Designing a nanobody against a PhnB-like protein from Mucilaginibacter

A methionine sits in a loop of the target, followed by proline, glycine, glutamine and another proline. That loop forms part of the site examined here, on a PhnB-like domain-containing protein from Mucilaginibacter. The binder is a nanobody of 120 residues. Every structure and binding outcome below is a model prediction, not an experimental finding.

Target sequence: MKVIPYLNFPGNTEEVLNHYQKVFNGTISDLNRFGESLPAEANYSDKIMHARLSFDDNMLMFSDGMPGQPVDHGNGIYLSIGLTDEVQARSVFDQLAEGGNVTMPMEKQFWGASFGQVTDRYGVSWMINCEL

Starting nanobody: DVQLVESGGGLVQAGGSLGLSCAASGTISNMFVMGWYRQAPGKQREMVATSWSNGYTNYADSAKGRFTISRDNAKNTVYLQMNSLKPEDTAVYYCNYVKFDYFGPAENYWGQGTQVTVSS

Computed backbone of the complex, before any changes:
């Protein structure tokens, strides 16, 4: 049994995919657009019906919502990233924080880990925990 | 599996009005698009109007201002109200249902079509 985060966005999923691919050095796969399934629906044909992003042993899944549907990711779910490379952890945090809202600055905690929280510019909330 | 039952076609004079309906039954999804397409003799099938399950609607330029798509979710039924009809609206009108599956291919279903004939 596996839990796989499935992220929805209001029509900008391709931008999100490209951003996370860069941040996580990932691979995009199984990319299907709505135009492959909708007869002659030109206004939404390039939007992402389904896609995957793989990096290390992780998988994220993505879809654009229906046209005109607002998306609220809420404030009660975080995607938590555990690392041990401090340089990589800072780079990932800073890239996710660009255009976003840092809710806890990434700083070394008294128990020895560097920890931070950010809601990125796409509304997704992240925790970065770098142990020693 | 989805089944589509169309009704409401017929003969009407130019300037007149006609209402089409299409009822969907079977395995209904929460994520779908229902729509009306038409095919005139010797032409390719073209989109007329679509209604997404979230309420978003889209119209071909030829239909804007004259046609209205609506949906009754309780009955899984889509309607097309056609006003100010013109002879060039003469075609077979097809109901379409596309349901989405995040983990598999979308499923595309078509009705048998209903003839609309607009006389001058």
């Amino acid at each position: 049994m596996k839990v796989i985060p499935y992220l929805n966005f209001p029509g900008n999923t391709e931008e999100v995919l490209n951003h996370y691919q860069k941040v996580f050095n990932g691979t995009i796969s199984d990319l299907n657009r709505f135009g492959e399934s909708l007869p002659a629906e030109a206004n939404y044909s390039d939007k992402i019906m389904h896609a995957r992003l793989s990096f290390d042993d992780n998988m994220l899944m993505f879809s654009d919502g229906m046209p005109g549907q607002p998306v609220d990711h809420g404030n009660g779910i975080y995607l938590s990233i555990g690392l041990t490379d401090e340089v990589q952890a800072r780079s990932v945090f800073d890239q996710l924080a660009e255009g976003g809202n840092v809710t806890m600055p990434m700083e070394k905690q008294f128990w020895g880990a560097s920890f931070g929280q950010v809601t990125d510019r796409y509304g997704v909330s992240w925790m970065i925990n770098c142990e020693l | 599996d989805v089944q589509l039952v169309e009704s409401g076609g017929g003969l009407v004079q130019a300037g007149g009005s006609l209402g089409l309906s299409c009822a969907a039954s079977g395995t209904i999804s929460n994520m779908f698009v229902m729509g009306w397409y038409r095919q005139a003799p010797g032409k390719q099938r073209e989109m007329v109007a679509t209604s997404w399950s979230n309420g978003y609607t889209n119209y071909a330029d030829s239909a804007k201002g004259r046609f209205t798509i609506s949906r009754d979710n309780a009955k899984n039924t889509v309607y097309l109200q056609m006003n100010s009809l013109k002879p060039e609206d003469t075609a077979v009108y097809y109901c379409n249902y596309v349901k989405f599956d995040y983990f598999g291919p979308a499923e595309n279903y078509w009705g048998q079509g209903t003839q609309v004939t607009v006389s001058s």

Numbering runs sequentially along each chain rather than by an antibody scheme. Every mutation is in the nanobody, and each variant is compared with the baseline, the best design so far.

Assuming the A106V variant were built, would it beat the baseline? Probably not; it is predicted to fall far short. Ala106, in CDR3, only grazes target Ser37 and Met49, and with valine no reliable pose emerges. There may be little room here for a branched side chain.

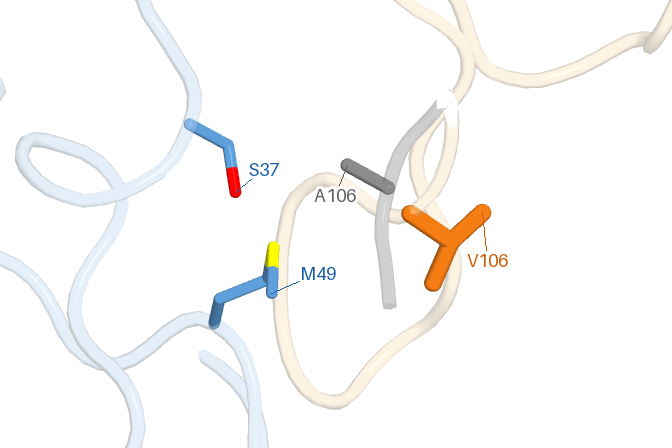
A106V, laid onto the earlier design's pose near target Ser37 and Met49, with the old side chain gray, the new one orange and target residues blue. Only one of the repeated predictions is pictured each time, with dashes for its possible hydrogen bonds; the text goes by what most predictions agree on, which may be fewer bonds.

Briefly, what do M31V, S53I and A106Q together do to binding? They are predicted to impair it severely. Met31 in CDR1 rests against target Met66, which Ser53 in CDR2 just brushes. The variant has no dependable pose. It again enlarges Ala106, but any of the three mutations could be responsible.

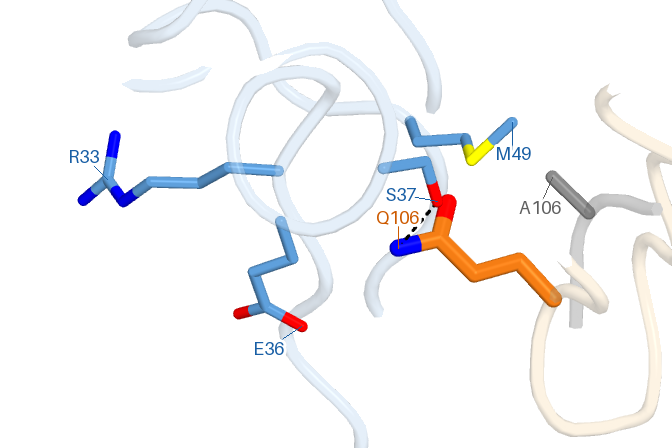
A106Q with target Arg33, Glu36, Ser37 and Met49.

Is N54G bad news for binding? Yes, predicted binding suffers. Asn54, in CDR2, lies against target Met66 and hydrogen bonds to the backbone of target Pro67. Glycine has no side chain to do either and may loosen the loop, which could explain why the pose becomes uncertain.

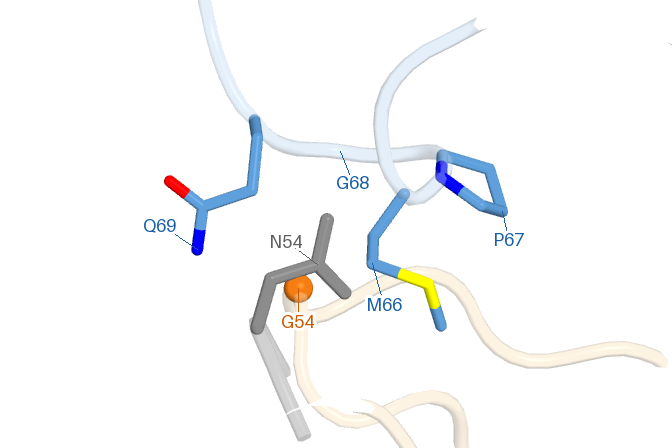
N54G beside the target loop from Met66 to Gln69.

Will Y56F let the binder engage the target more strongly? No, about as strongly, by prediction. Tyr56 in CDR2 leans on target Pro67. Phenylalanine keeps that contact and adds target Gly68, while the binder's Val33 slips off target Leu38. The hydroxyl seems dispensable in this baseline.

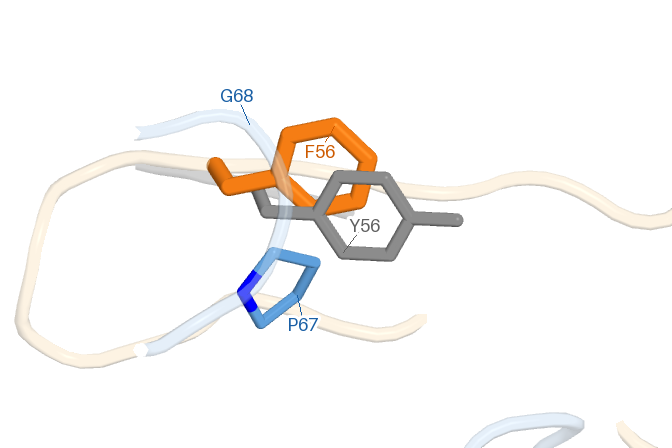
Y56F with target Pro67 and Gly68.

If N54T were built, would it outdo the baseline? Probably not; they are predicted to be even. Threonine preserves asparagine's contact with target Met66 and its bond to the Pro67 backbone, and also packs along target Pro67, Gly68 and Gln69. The binder's Val33 again leaves target Leu38. A small hydrogen bond donor appears to be an adequate substitute.

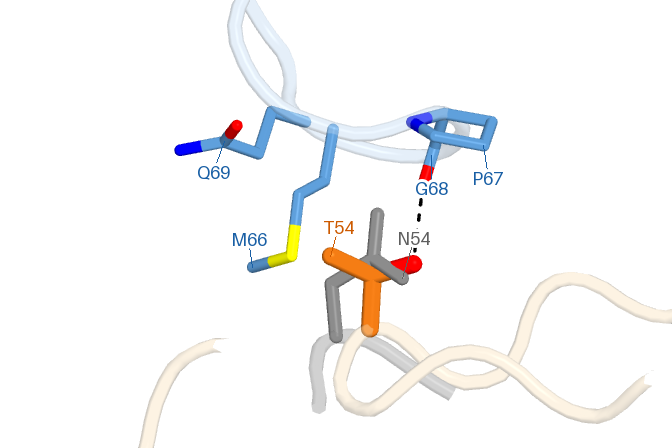
N54T with target Met66, Pro67, Gly68 and Gln69.

In short, how do M31L, S53F and N54H affect binding? The prediction is that they weaken it. All three positions originally touch target Met66, and the variant finds no trustworthy pose. Crowding around that methionine is plausible, though no single mutation can be blamed.

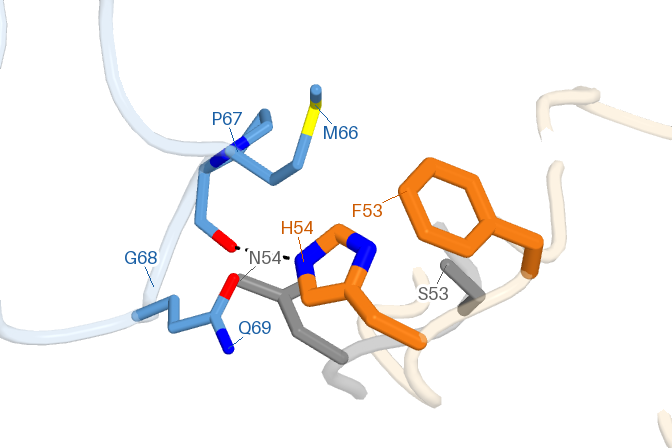
N54H and S53F beside target Met66, Pro67, Gly68 and Gln69.

Does N54W spell trouble for binding? Yes, predicted binding drops sharply. Asparagine's fit against target Met66 and Pro67 gives way to an uncertain pose. Tryptophan's fused rings may be too broad, or the wrong shape, for this spot.

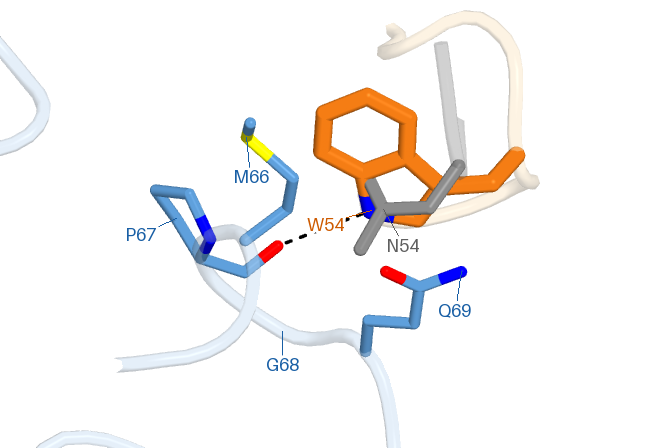
N54W next to the target loop from Met66 to Gln69.

Will M31V, W52I and Y56V give the binder a firmer hold? No, the modelled hold is far weaker, with no reliable pose. Trp52 in CDR2 spans target Phe34, Leu38, Tyr44, Met66 and Pro67, while the binder's Met31 and Tyr56 cover target Met66 and Pro67. Shrinking all three probably strips away much of the hydrophobic contact, although their separate effects are unknown.

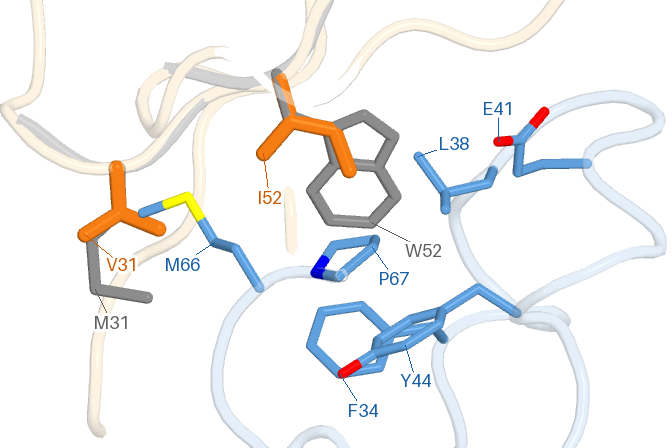
W52I and M31V, laid onto the earlier design's pose, with target Phe34, Leu38, Glu41, Tyr44, Met66 and Pro67.

Assuming N58E were made, would it beat the baseline? Most likely, yes, according to the prediction. Asn58 in CDR2 hydrogen bonds to target Glu41, whereas glutamate only skims target Ala42 and Asn43. The binder's Trp52 and Val98 also lose their packing against target Leu38, so the contacts do not explain the gain. N58E joins the baseline.

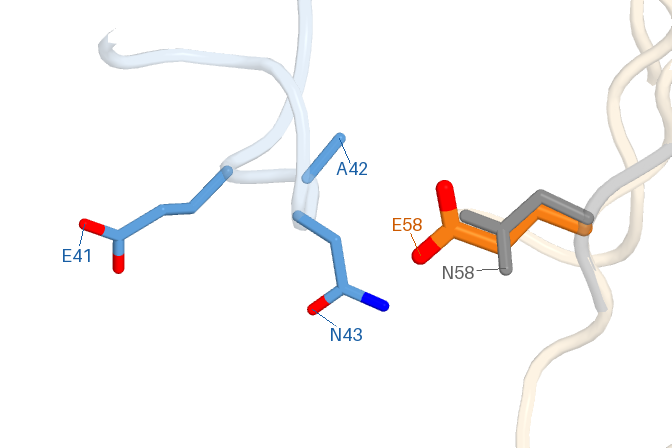
N58E with target Glu41, Ala42 and Asn43.

Briefly, what comes of V33I, D101R and Y102F? Predicted binding hardly changes. In CDR1, isoleucine grazes target Leu38 just as valine does. In CDR3, Arg101 loses aspartate's faint contact with target Met49. Tyr102 lies against target Tyr6 and Ser63 and bonds through its backbone to target His50, but phenylalanine merely brushes Tyr6. Gains elsewhere, including a backbone hydrogen bond from the binder's Ala106 to target Ser37, may offset these losses.

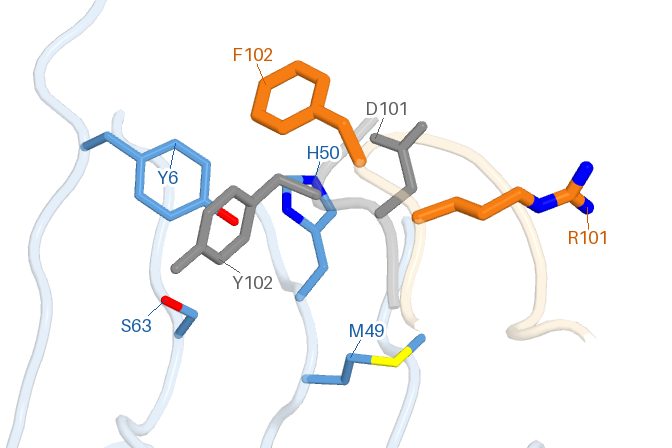
Y102F and D101R with target Tyr6, Met49, His50 and Ser63.

Is N108D bad news for binding? Yes, it is predicted to be very damaging. In this baseline, Asn108 in CDR3 hydrogen bonds to the backbone of target Ser37. Aspartate makes no lasting contact, and the pose shifts. A likely reason is that asparagine's amide can donate a hydrogen bond to a backbone carbonyl, which a charged carboxylate cannot.

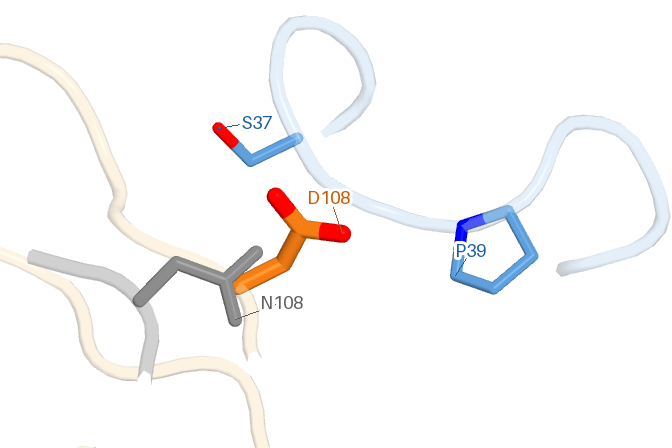
N108D with target Ser37 and Pro39.

Will F100V let the binder engage the target more strongly? No, less strongly, the model predicts. Phe100 in CDR3 nestles among target Phe34, Leu38 and Met49, and valine retains only Phe34. The binder's Trp52 and Val98 regain target Leu38, but that apparently cannot replace the ring's reach across this hydrophobic patch.

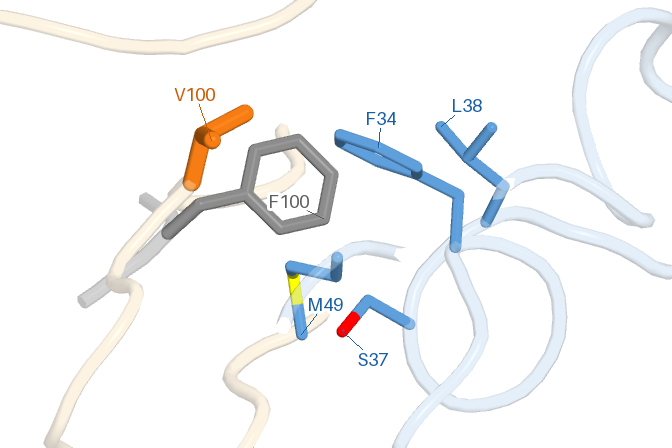
F100V with target Phe34, Ser37, Leu38 and Met49.

Would a variant with S53M, N96L and F100L surpass the baseline? Probably not; it is expected to fall short. Met53 packs against target Met66, which serine only brushes. In CDR3, Leu96 trades asparagine's packing on target Pro39 for glancing contact with target Ser37 and Leu38. Leu100, like valine, keeps only target Phe34. That fits a need for a large ring at position 100, though the other mutations may contribute.

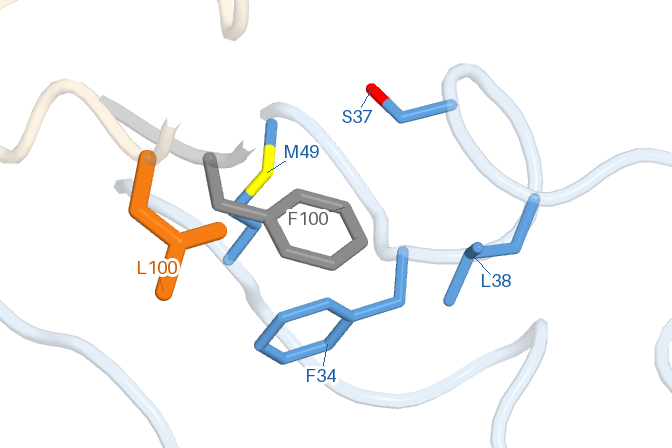
F100L with target Phe34, Ser37, Leu38 and Met49.

What does N54Y do to binding? It improves it, by prediction. Asn54 here touches target Met66 and hydrogen bonds to target Gln69 and the Pro67 backbone. Tyrosine gives up those bonds but stretches along target Met66, Gly68, Gln69 and Pro70, while the binder's Tyr56 gains a hydrogen bond to target Asn43. Given tryptophan's result on the earlier baseline, the benefit probably comes from this ring's particular fit rather than bulk alone. N54Y is carried forward.

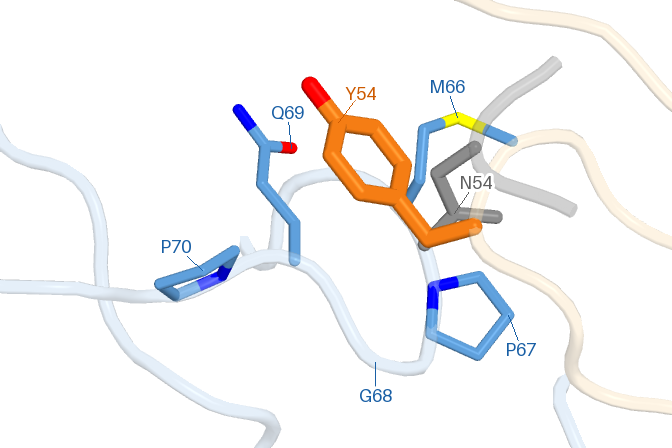
N54Y with the target loop from Met66 to Pro70.

Are F32Y, D101E and P105S bad news for binding? No, good news: predicted binding rises. Tyr32 in CDR1 grazes target Met66 as phenylalanine does. In CDR3, Glu101 loses aspartate's light touch on target Met49, and Ser105 gains one that proline lacks. The clearer changes lie nearby: the binder's Phe103 forms a backbone hydrogen bond to target Tyr6, Phe100 moves from target Ser37 back to Leu38, and Tyr102 releases target His50 and Ser63. CDR3 may be settling differently, but no one mutation can take the credit. All three enter the baseline.

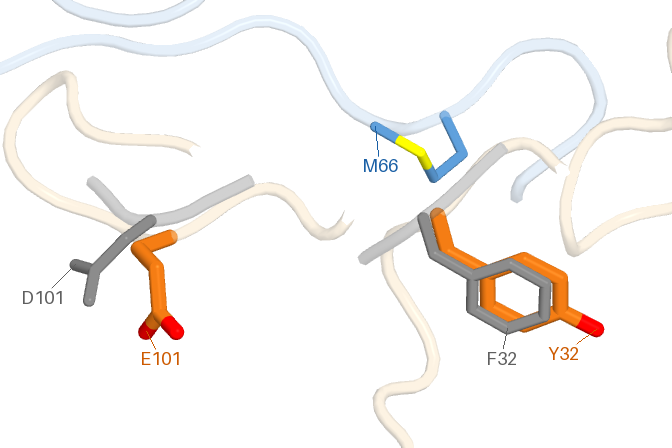
F32Y and D101E, shown with target Met66.

Will S53A strengthen the binder's grip? No, the computed grip is about the same. Alanine sits more snugly against target Met66 than serine does, and the binder's Asn108 regains its bond to the backbone of target Ser37. These added contacts bring no clear benefit, so serine stays.

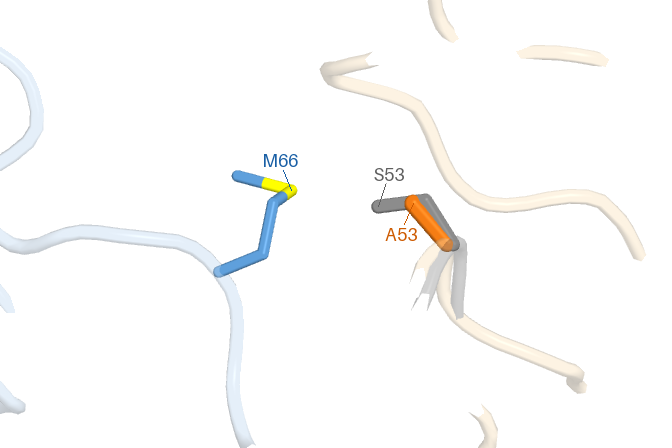
S53A with target Met66.

Assuming Y54L were built, would it beat the baseline? Probably not; it is predicted to bind less well. Leucine keeps target Met66 and Gln69 but misses Gly68 and Pro70, and the binder's Phe100 loses target Leu38. Tyrosine's longer, flatter side chain seems to cover the loop better.

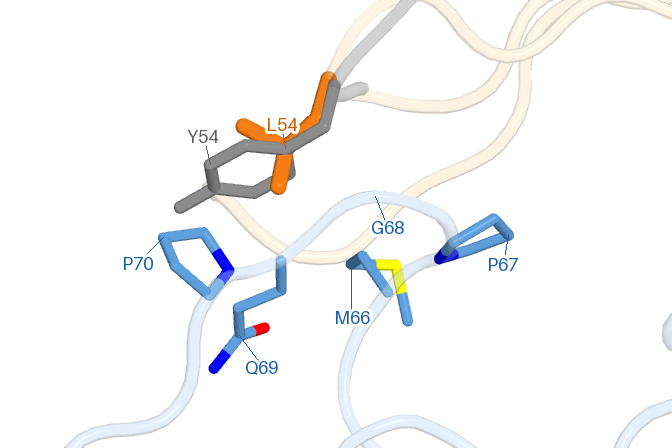
Y54L with the target loop from Met66 to Pro70.

The best design overall carries F32Y, N54Y, N58E, D101E and P105S. It is predicted to bind far better than the starting nanobody, and its interface is modelled with confidence.

Final nanobody: DVQLVESGGGLVQAGGSLGLSCAASGTISNMYVMGWYRQAPGKQREMVATSWSYGYTEYADSAKGRFTISRDNAKNTVYLQMNSLKPEDTAVYYCNYVKFEYFGSAENYWGQGTQVTVSS

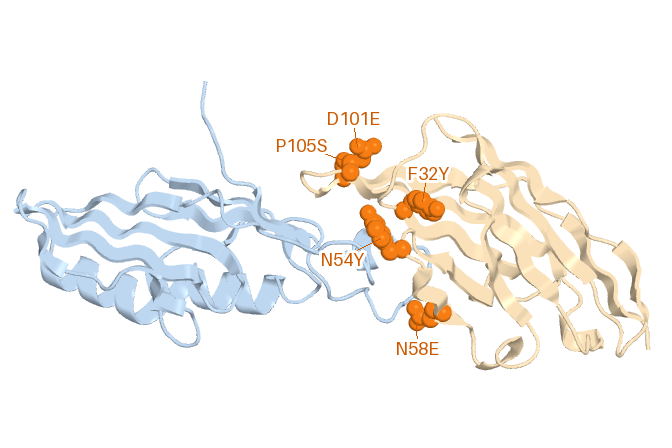
The final complex, with the target pale blue, the binder pale orange and side chains that differ from the start as orange spheres.

So what does this target want? The predictions favor aromatic side chains spread over its hydrophobic surfaces. The binder's Trp52 bridges target Leu38, Tyr44, Met66 and Pro67, and Phe100 covers target Phe34, Leu38, Met49 and Met66. Tyrosine is the best residue tried at binder position 54, following the target loop out to Pro70, with Met31 and Tyr56 flanking that loop. In CDR3, Tyr102 and Phe103 meet target Tyr6, while framework residues Tyr37 and Trp110 rest on target Pro39.

Among the binder's polar positions, the predictions favor glutamate at 58, which in the final model hydrogen bonds to the backbone of target Asn43, and asparagine over aspartate at 108. They also favor keeping Ala106 small and taking Tyr32, Glu101 and Ser105 as a set. They argue against glycine, tryptophan or leucine at 54, smaller aliphatic residues at 100, and shrinking Met31, Trp52 and Tyr56 together.